A leucine at the very end of the target's chain lies in the binding site, along with loop tyrosines and a cluster of aspartates. The target is a short-chain dehydrogenase from Clostridia, possibly just one domain of it, and the binder is a 74-residue minibinder. All structures and binding effects here are computed, not measured, and may be mistaken.

Target sequence: MSKFEFGIIENFENDKWYSKYEPEKYNCVSVNDDTIDKIMEGYHDELAKIKTYFQTKSQEGRGIDYAGVTLIPPESLEGFLAVIKKANERLKDKELEDLVKKINEAKACGKHIICYGL

Starting binder: DRELVKDFIVALREYDNAEEGYAELKAVLRAIVDRLRDPVVRAALRAHVDQLGEDPPSPEVVEILRDIARDFLQ

Predicted structure:
């Protein structure tokens, strides 16, 4: 069963490439890929407005990479949180509740979230 | 096919991160591709899996495979 992993980068390094698959390093919470599929189907346009980076700060992008590493900067966490909360009003998924807590933790500390797709 | 493509992406990540055993990991990738029913995506993935070495992975080929699989799922 495939899962996305969402963690917090405690000490973000601007020049680092976050390409290695090491979710244990960032104390991640997991969200089942079927749940992610529902969010991407229902909120694709909203996710596409969220500024992110793919693997490193020099690779600007939008939204979440299903098959790679996405960095969600602090300035984008409010928008990301809003999408997850809205999706969970319908889905009522425990894993999304845990993701909301992780996002709020990152927001409160002004830190990046690292998202590992499949 | 959607579930098989997800399995392929996970196996590809394992291949990309491995320090050894590339021949076995490549065989896993090929086995997943051979089970795909969509002939277009099967042919595209098979062609690039066959380009993978049995030594350390070629980053360019790995990214092509990832792009094909990502596009199928989106």
């Amino acid at each position: 069963m495939s899962k996305f992993e969402f963690g917090i980068i405690e000490n973000f390094e601007n020049d680092k490439w976050y390409s290695k698959y090491e979710p244990e390093k960032y104390n991640c919470v997991s969200v089942n890929d079927d749940t992610i599929d529902k969010i991407m189907e229902g909120y694709h346009d909203e996710l596409a407005k969220i500024k992110t980076y793919f693997q490193t700060k020099s690779q600007e992008g939008r939204g979440i990479d299903y098959a790679g590493v996405t960095l969600i900067p602090p300035e984008s966490l409010e928008g990301f949180l809003a999408v997850i909360k809205k999706a969970n009003e319908r889905l009522k998924d425990k894993e999304l509740e845990d993701l909301v807590k992780k996002i709020n933790e990152a927001k409160a500390c002004g830190k990046h979230i690292i998202c590992y797709g499949l | 096919d959607r579930e098989l493509v997800k399995d392929f992406i996970v196996a590809l990540r394992e291949y990309d991160n491995a320090e050894e055993g590339y021949a076995e990991l490549k065989a896993v990738l090929r086995a997943i591709v051979d089970r795909l029913r969509d002939p277009v995506v099967r042919a595209a993935l098979r062609a690039h899996v066959d380009q993978l070495g049995e030594d350390p992975p070629s980053p360019e080929v790995v990214e092509i495979l990832r792009d094909i699989a990502r596009d199928f799922l989106q």

The binder meets the target with helices 1 and 4. Each step changes the working design, meaning the best binder so far.

Problem: Binder I9, on helix 1, packs against target A67 and L118. How should I9W rank against the working design?

Solution: Below it, by prediction. No reliable pose emerges, perhaps because the indole is too bulky for this spot. I9 stays.

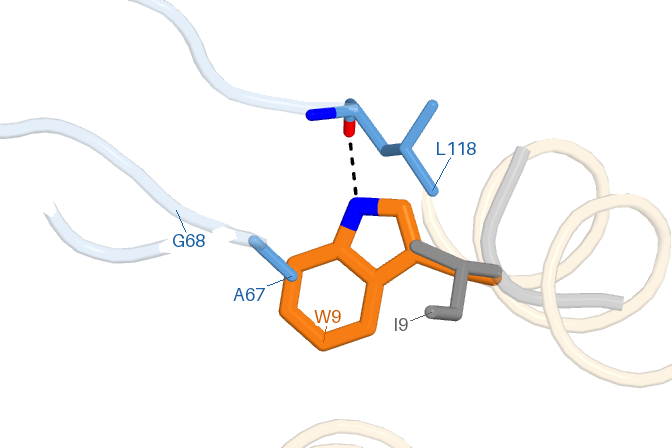
I9W beside target A67, G68 and L118, with the old side chain gray, the new one orange and the target's residues blue. Here and below, any dashes link polar atoms that lie close in one sampled model; the discussion ignores those that don't recur across predictions.

Problem: Binder R13, on helix 1, lies against target Y21 and L118. Is R13V a tighter or a looser binder?

Solution: Far looser in the model, with no trustworthy placement. A short, branched valine probably cannot span the distance that arginine covers. R13 stays.

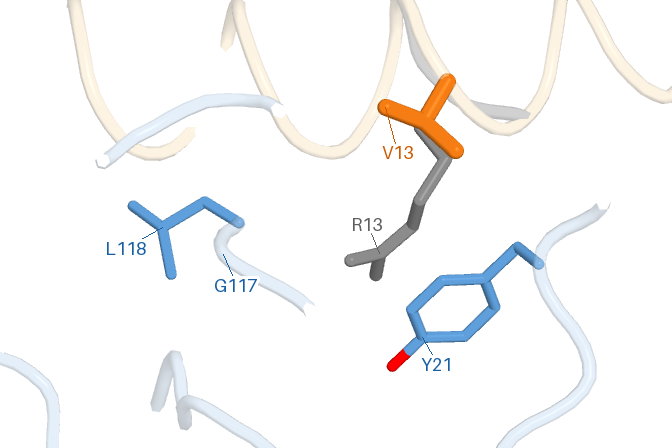
R13V overlaid on the earlier pose, near target Y21, G117 and L118.

Problem: Binder N17, on helix 1, only grazes target Y21. Does N17Q improve, impair or maintain binding?

Solution: It is predicted to improve it. Glutamine packs against target K20 and Y21 and hydrogen-bonds to the Y21 backbone. One extra methylene seems to bring the amide within reach of this loop. N17Q joins the working design.

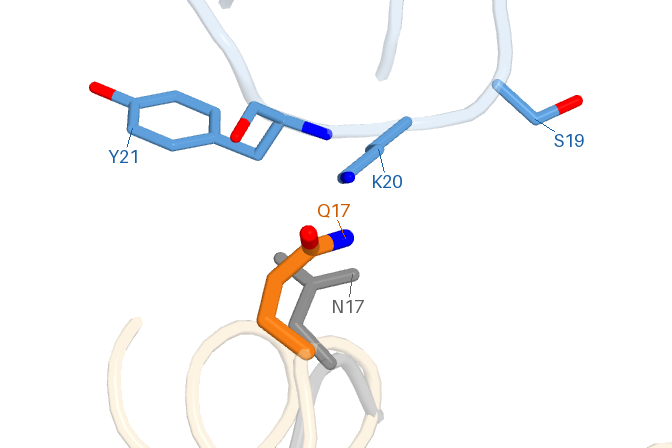
N17Q with target S19, K20 and Y21.

Problem: Binder R66, on helix 4, rests on target A67. Where should R66F rank?

Solution: Far below the working design, by prediction, and its pose is uncertain. A rigid, uncharged ring may be a poor substitute for a flexible, polar side chain here. R66 stays.

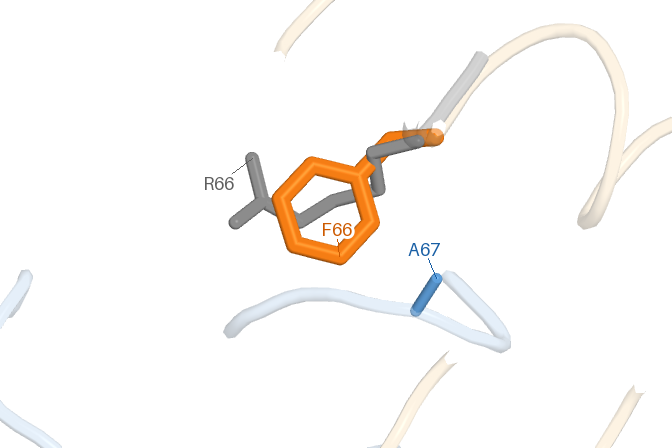
R66F overlaid on the earlier pose, near target A67.

Problem: R66W puts tryptophan in place of the same arginine on target A67. Is this binder tighter or looser?

Solution: Looser, as modelled. Tryptophan still packs on A67, while binder K6 gains packing and a hydrogen bond with target Y66, and binder R70 reaches target F54. However, packing is lost between binder K6 and target D33, binder R13 and target L118, and binder Q17 and target K20. The large ring appears to shift the interface at helix 1's expense. The change is dropped.

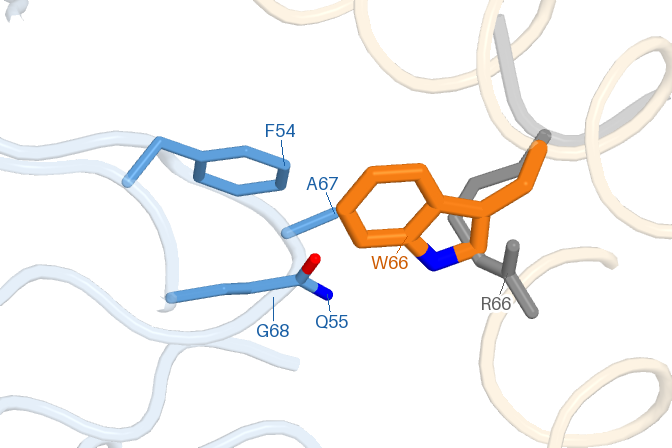
R66W with target F54, Q55, A67 and G68.

Problem: Binder I9 sits on target A67 and L118. What does I9L do to binding?

Solution: It likely maintains it, according to the model. Leucine touches the same two residues, as suits a hydrophobic side chain of equal size. With no clear gain, I9 stays.

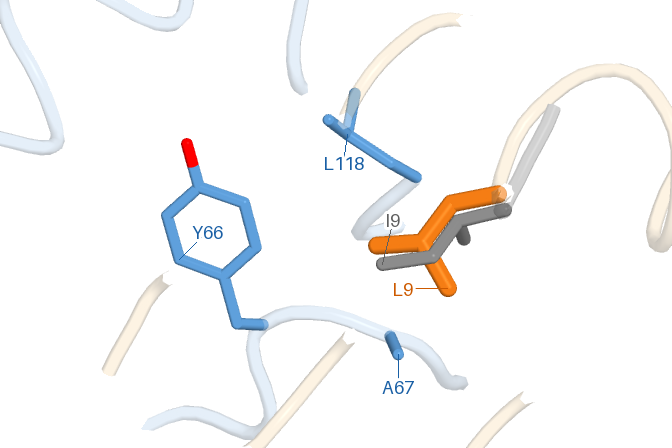
I9L with target Y66, A67 and L118.

Problem: Binder I9 touches target A67 and L118, while L73 on helix 4 and the terminal Q74 both touch target Y66. How should I9L/L73F/Q74L rank?

Solution: Above the working design, by prediction. L9 adds target Y66 to its partners, F73 packs on Y66, and L74 makes no lasting contact. Binder R13 gives up target L118 but hydrogen-bonds to the G117 backbone, and binder R66 bonds to the target's A67 backbone. A slightly reseated interface may explain the gain, though no single change can be credited. All three are carried forward.

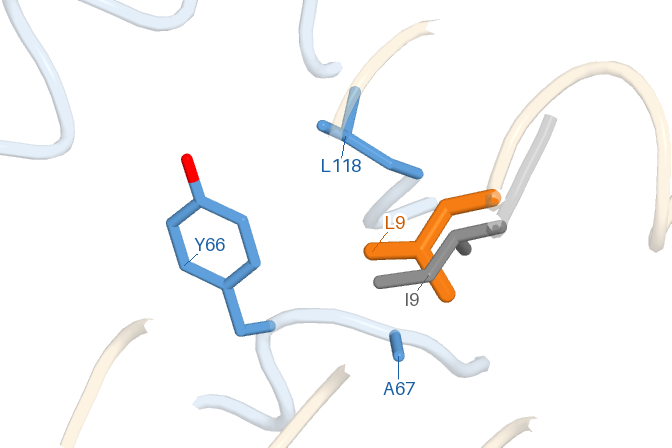
I9L, one of the three changes, with target Y66, A67 and L118.

Problem: Binder L9 packs on target Y66, A67 and L118, and binder F73 on Y66. Is L9H/F73N tighter or looser?

Solution: The prediction is far looser, with no dependable pose. Both changes put polar groups into hydrophobic contacts, where shedding water is probably costly. Their shares cannot be separated, and neither is kept.

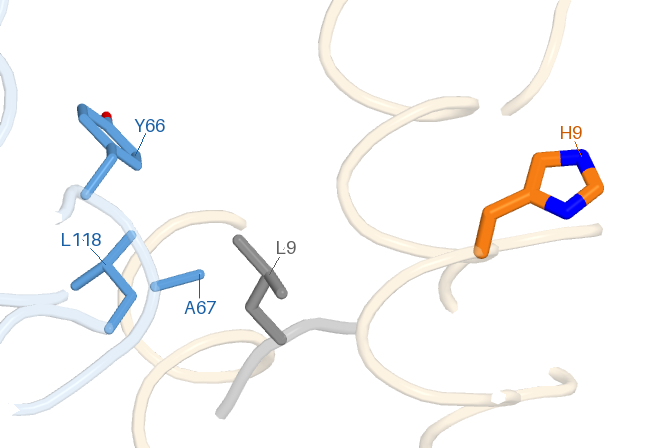
L9H overlaid on the earlier pose, near target Y66, A67 and L118.

Problem: Binder R13 touches target Y21 and the G117 backbone. Binder R66 and R70 both pack on target A67, with R66 bonding to its backbone and R70 forming a salt bridge to target D65. Does R13A/R66A/R70I improve, impair or maintain binding?

Solution: It is expected to impair it greatly, and the model cannot place the binder with confidence. None of the new side chains can form those polar bonds, and removing three positive charges probably hurts at an acidic site. The arginines stay.

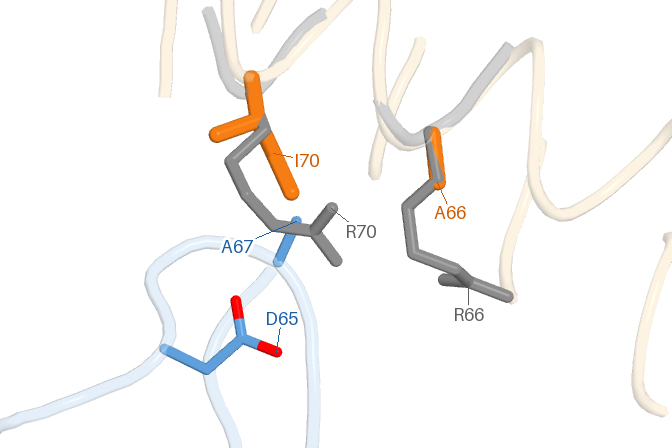
R70I and R66A overlaid on the earlier pose, near target D65 and A67.

Problem: Binder E3, on helix 1, sits close to the like charges of target D33 and D34. Where should E3R rank?

Solution: Above the working design in predicted binding. Arginine forms salt bridges with both aspartates, apparently turning repulsion into attraction. E3R is carried forward.

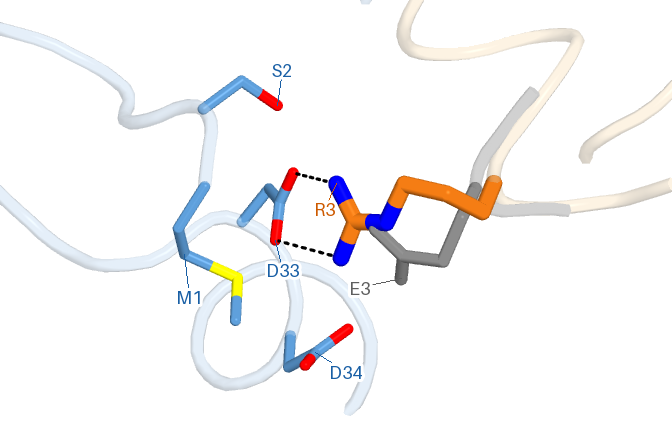
E3R with target M1, S2, D33 and D34.

Problem: Binder Q17 now hydrogen-bonds to the backbone of target S19 and Y21 and packs on K20 and Y21. Is Q17N tighter or looser?

Solution: Looser, by prediction. Asparagine keeps the bond and packing with Y21 but loses S19 and K20. The amide is the same, so reach is the likely difference. Q17 stays.

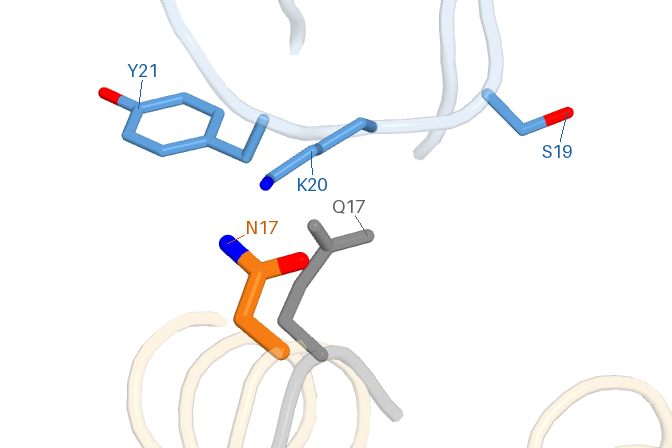
Q17N with target S19, K20 and Y21.

Problem: Binder R2, on helix 1, pairs with target D37. Binder L9 packs on target Y66, A67 and L118, and binder R70 pairs with target D65 and touches A67. What does R2A/L9F/R70L do to binding?

Solution: It likely impairs it severely, and the computed pose is unreliable. Two salt bridges become impossible and a larger ring enters position 9, any of which could contribute. None of the changes is kept.

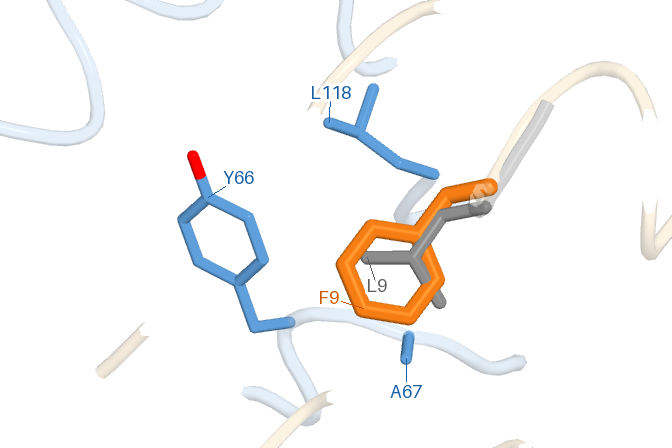
L9F overlaid on the earlier pose, near target Y66, A67 and L118.

Problem: Binder R70 forms a salt bridge with target D65 and packs on A67. How should R70Y rank?

Solution: Far below the working design, as computed. Tyrosine packs on target Y66 instead, giving up both earlier contacts. The aromatic contact seemingly cannot repay the lost charge pair. R70 stays.

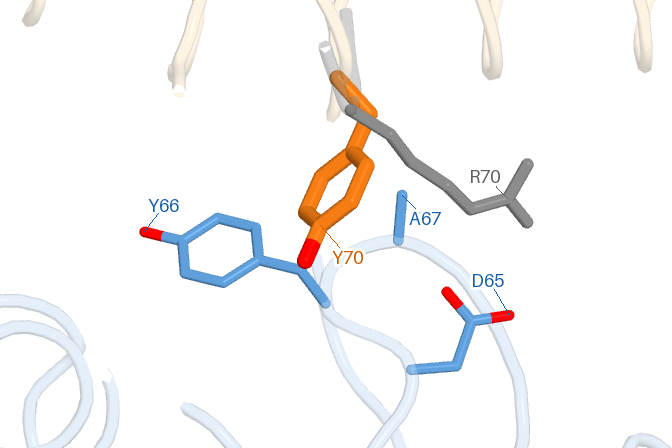
R70Y with target D65, Y66 and A67.

Problem: Binder P56 lies in a loop with no regular target contact, and binder F73 packs on target Y66. Is P56R/F73L tighter or looser?

Solution: Tighter, by prediction. R56 also makes no lasting contact, L73 still packs on target Y66, and binder L9 loses its contact with that tyrosine. The contacts do not explain the gain. Added positive charge might help from a distance, but neither change is tested alone. Both are carried forward.

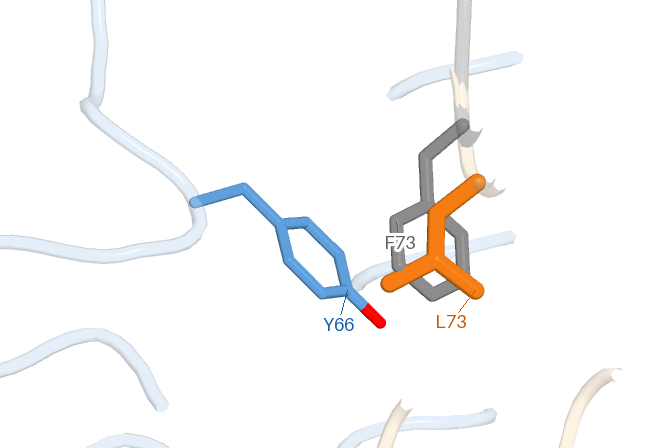
F73L with target Y66.

Problem: Binder K6, on helix 1, forms salt bridges with target D33, D34 and D37 and packs on D33 and L118. Does K6N improve, impair or maintain binding?

Solution: The model expects a large impairment and settles on no firm pose. Short, neutral asparagine presumably lacks both the reach and the charge to serve the aspartate cluster. K6 stays.

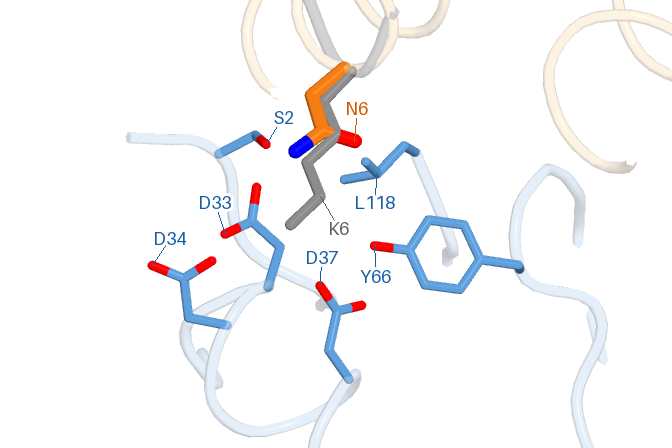
K6N overlaid on the earlier pose, near target D33, D34, D37 and L118.

Problem: Binder R66 packs on target A67 and hydrogen-bonds to its backbone. Where should R66I rank?

Solution: Far below the working design, by prediction. Isoleucine only brushes A67, and binder R70 loses its packing there too. As with the aromatic replacements, a hydrophobic side chain seems unable to match arginine's flexible reach and polar tip. R66 stays.

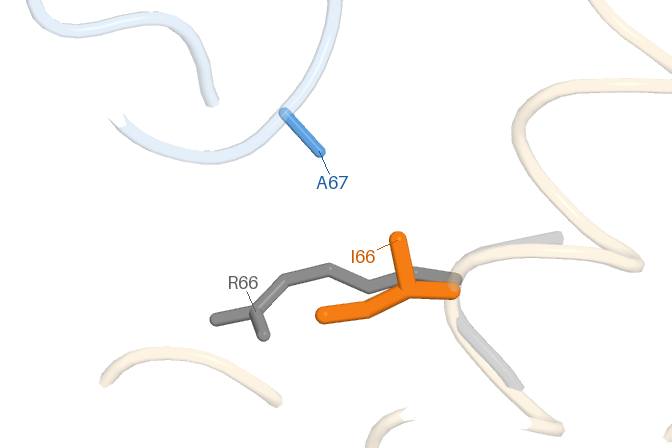
R66I with target A67.

Problem: Binder V10, on helix 1, grazes target S2 and L118. Binder Q17 bonds to the backbone of target S19 and Y21 and packs on K20 and Y21. Is V10I/Q17A tighter or looser?

Solution: Far looser, as modelled. I10 packs on target S2 and L118, but A17 no longer holds the loop. Given the result with asparagine, losing glutamine is the likelier cause, although V10I is never tested alone. Neither change is kept.

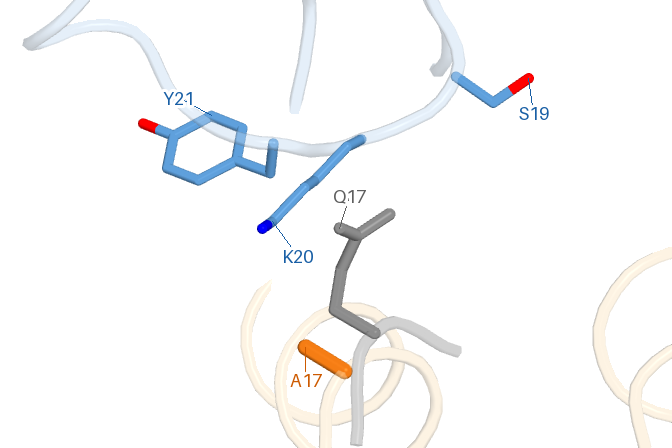
Q17A with target S19, K20 and Y21.

The best design overall comes from the P56R/F73L step and differs from the start by E3R/I9L/N17Q/P56R/Q74L. It is predicted to bind far better than the start, with a confidently modelled interface in which binder L74 also packs on target Y66.

Final binder: DRRLVKDFLVALREYDQAEEGYAELKAVLRAIVDRLRDPVVRAALRAHVDQLGEDRPSPEVVEILRDIARDFLL

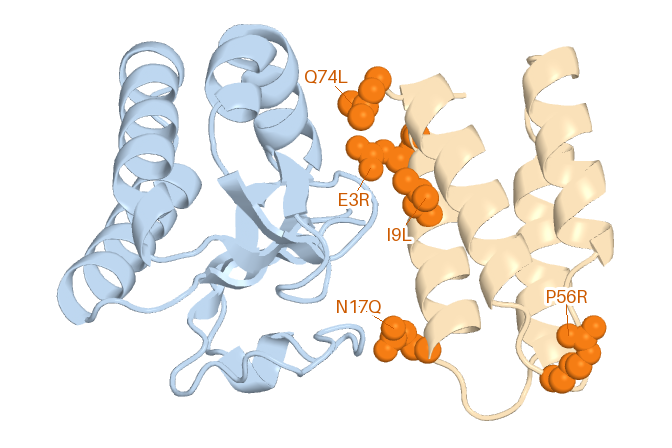
The whole final complex, with the target pale blue, the binder pale orange and the side chains that differ from the start as orange spheres.

Against this target, the predictions favor long, positive side chains facing the aspartates. Binder R2, R3 and K6 meet the cluster of target D33, D34 and D37, and binder R70 pairs with target D65. The evidence is direct for positions 3, 6 and 70, while R2 is changed only in combination.

They also favor side chains that can reach the backbone of the target's loops: binder R13 to G117, Q17 to S19 and Y21, and R66 to A67. Binder position 9, against target A67 and L118, suits a medium aliphatic residue, leucine or isoleucine. Position 73 packs on target Y66 with either leucine or phenylalanine.

The predictions argue against an acid at binder position 3, shorter side chains at 6, 13 and 17, tryptophan at 9, and hydrophobic or aromatic replacements for the arginines at 66 and 70. Polar residues at 9 and 73 also fare poorly when introduced together.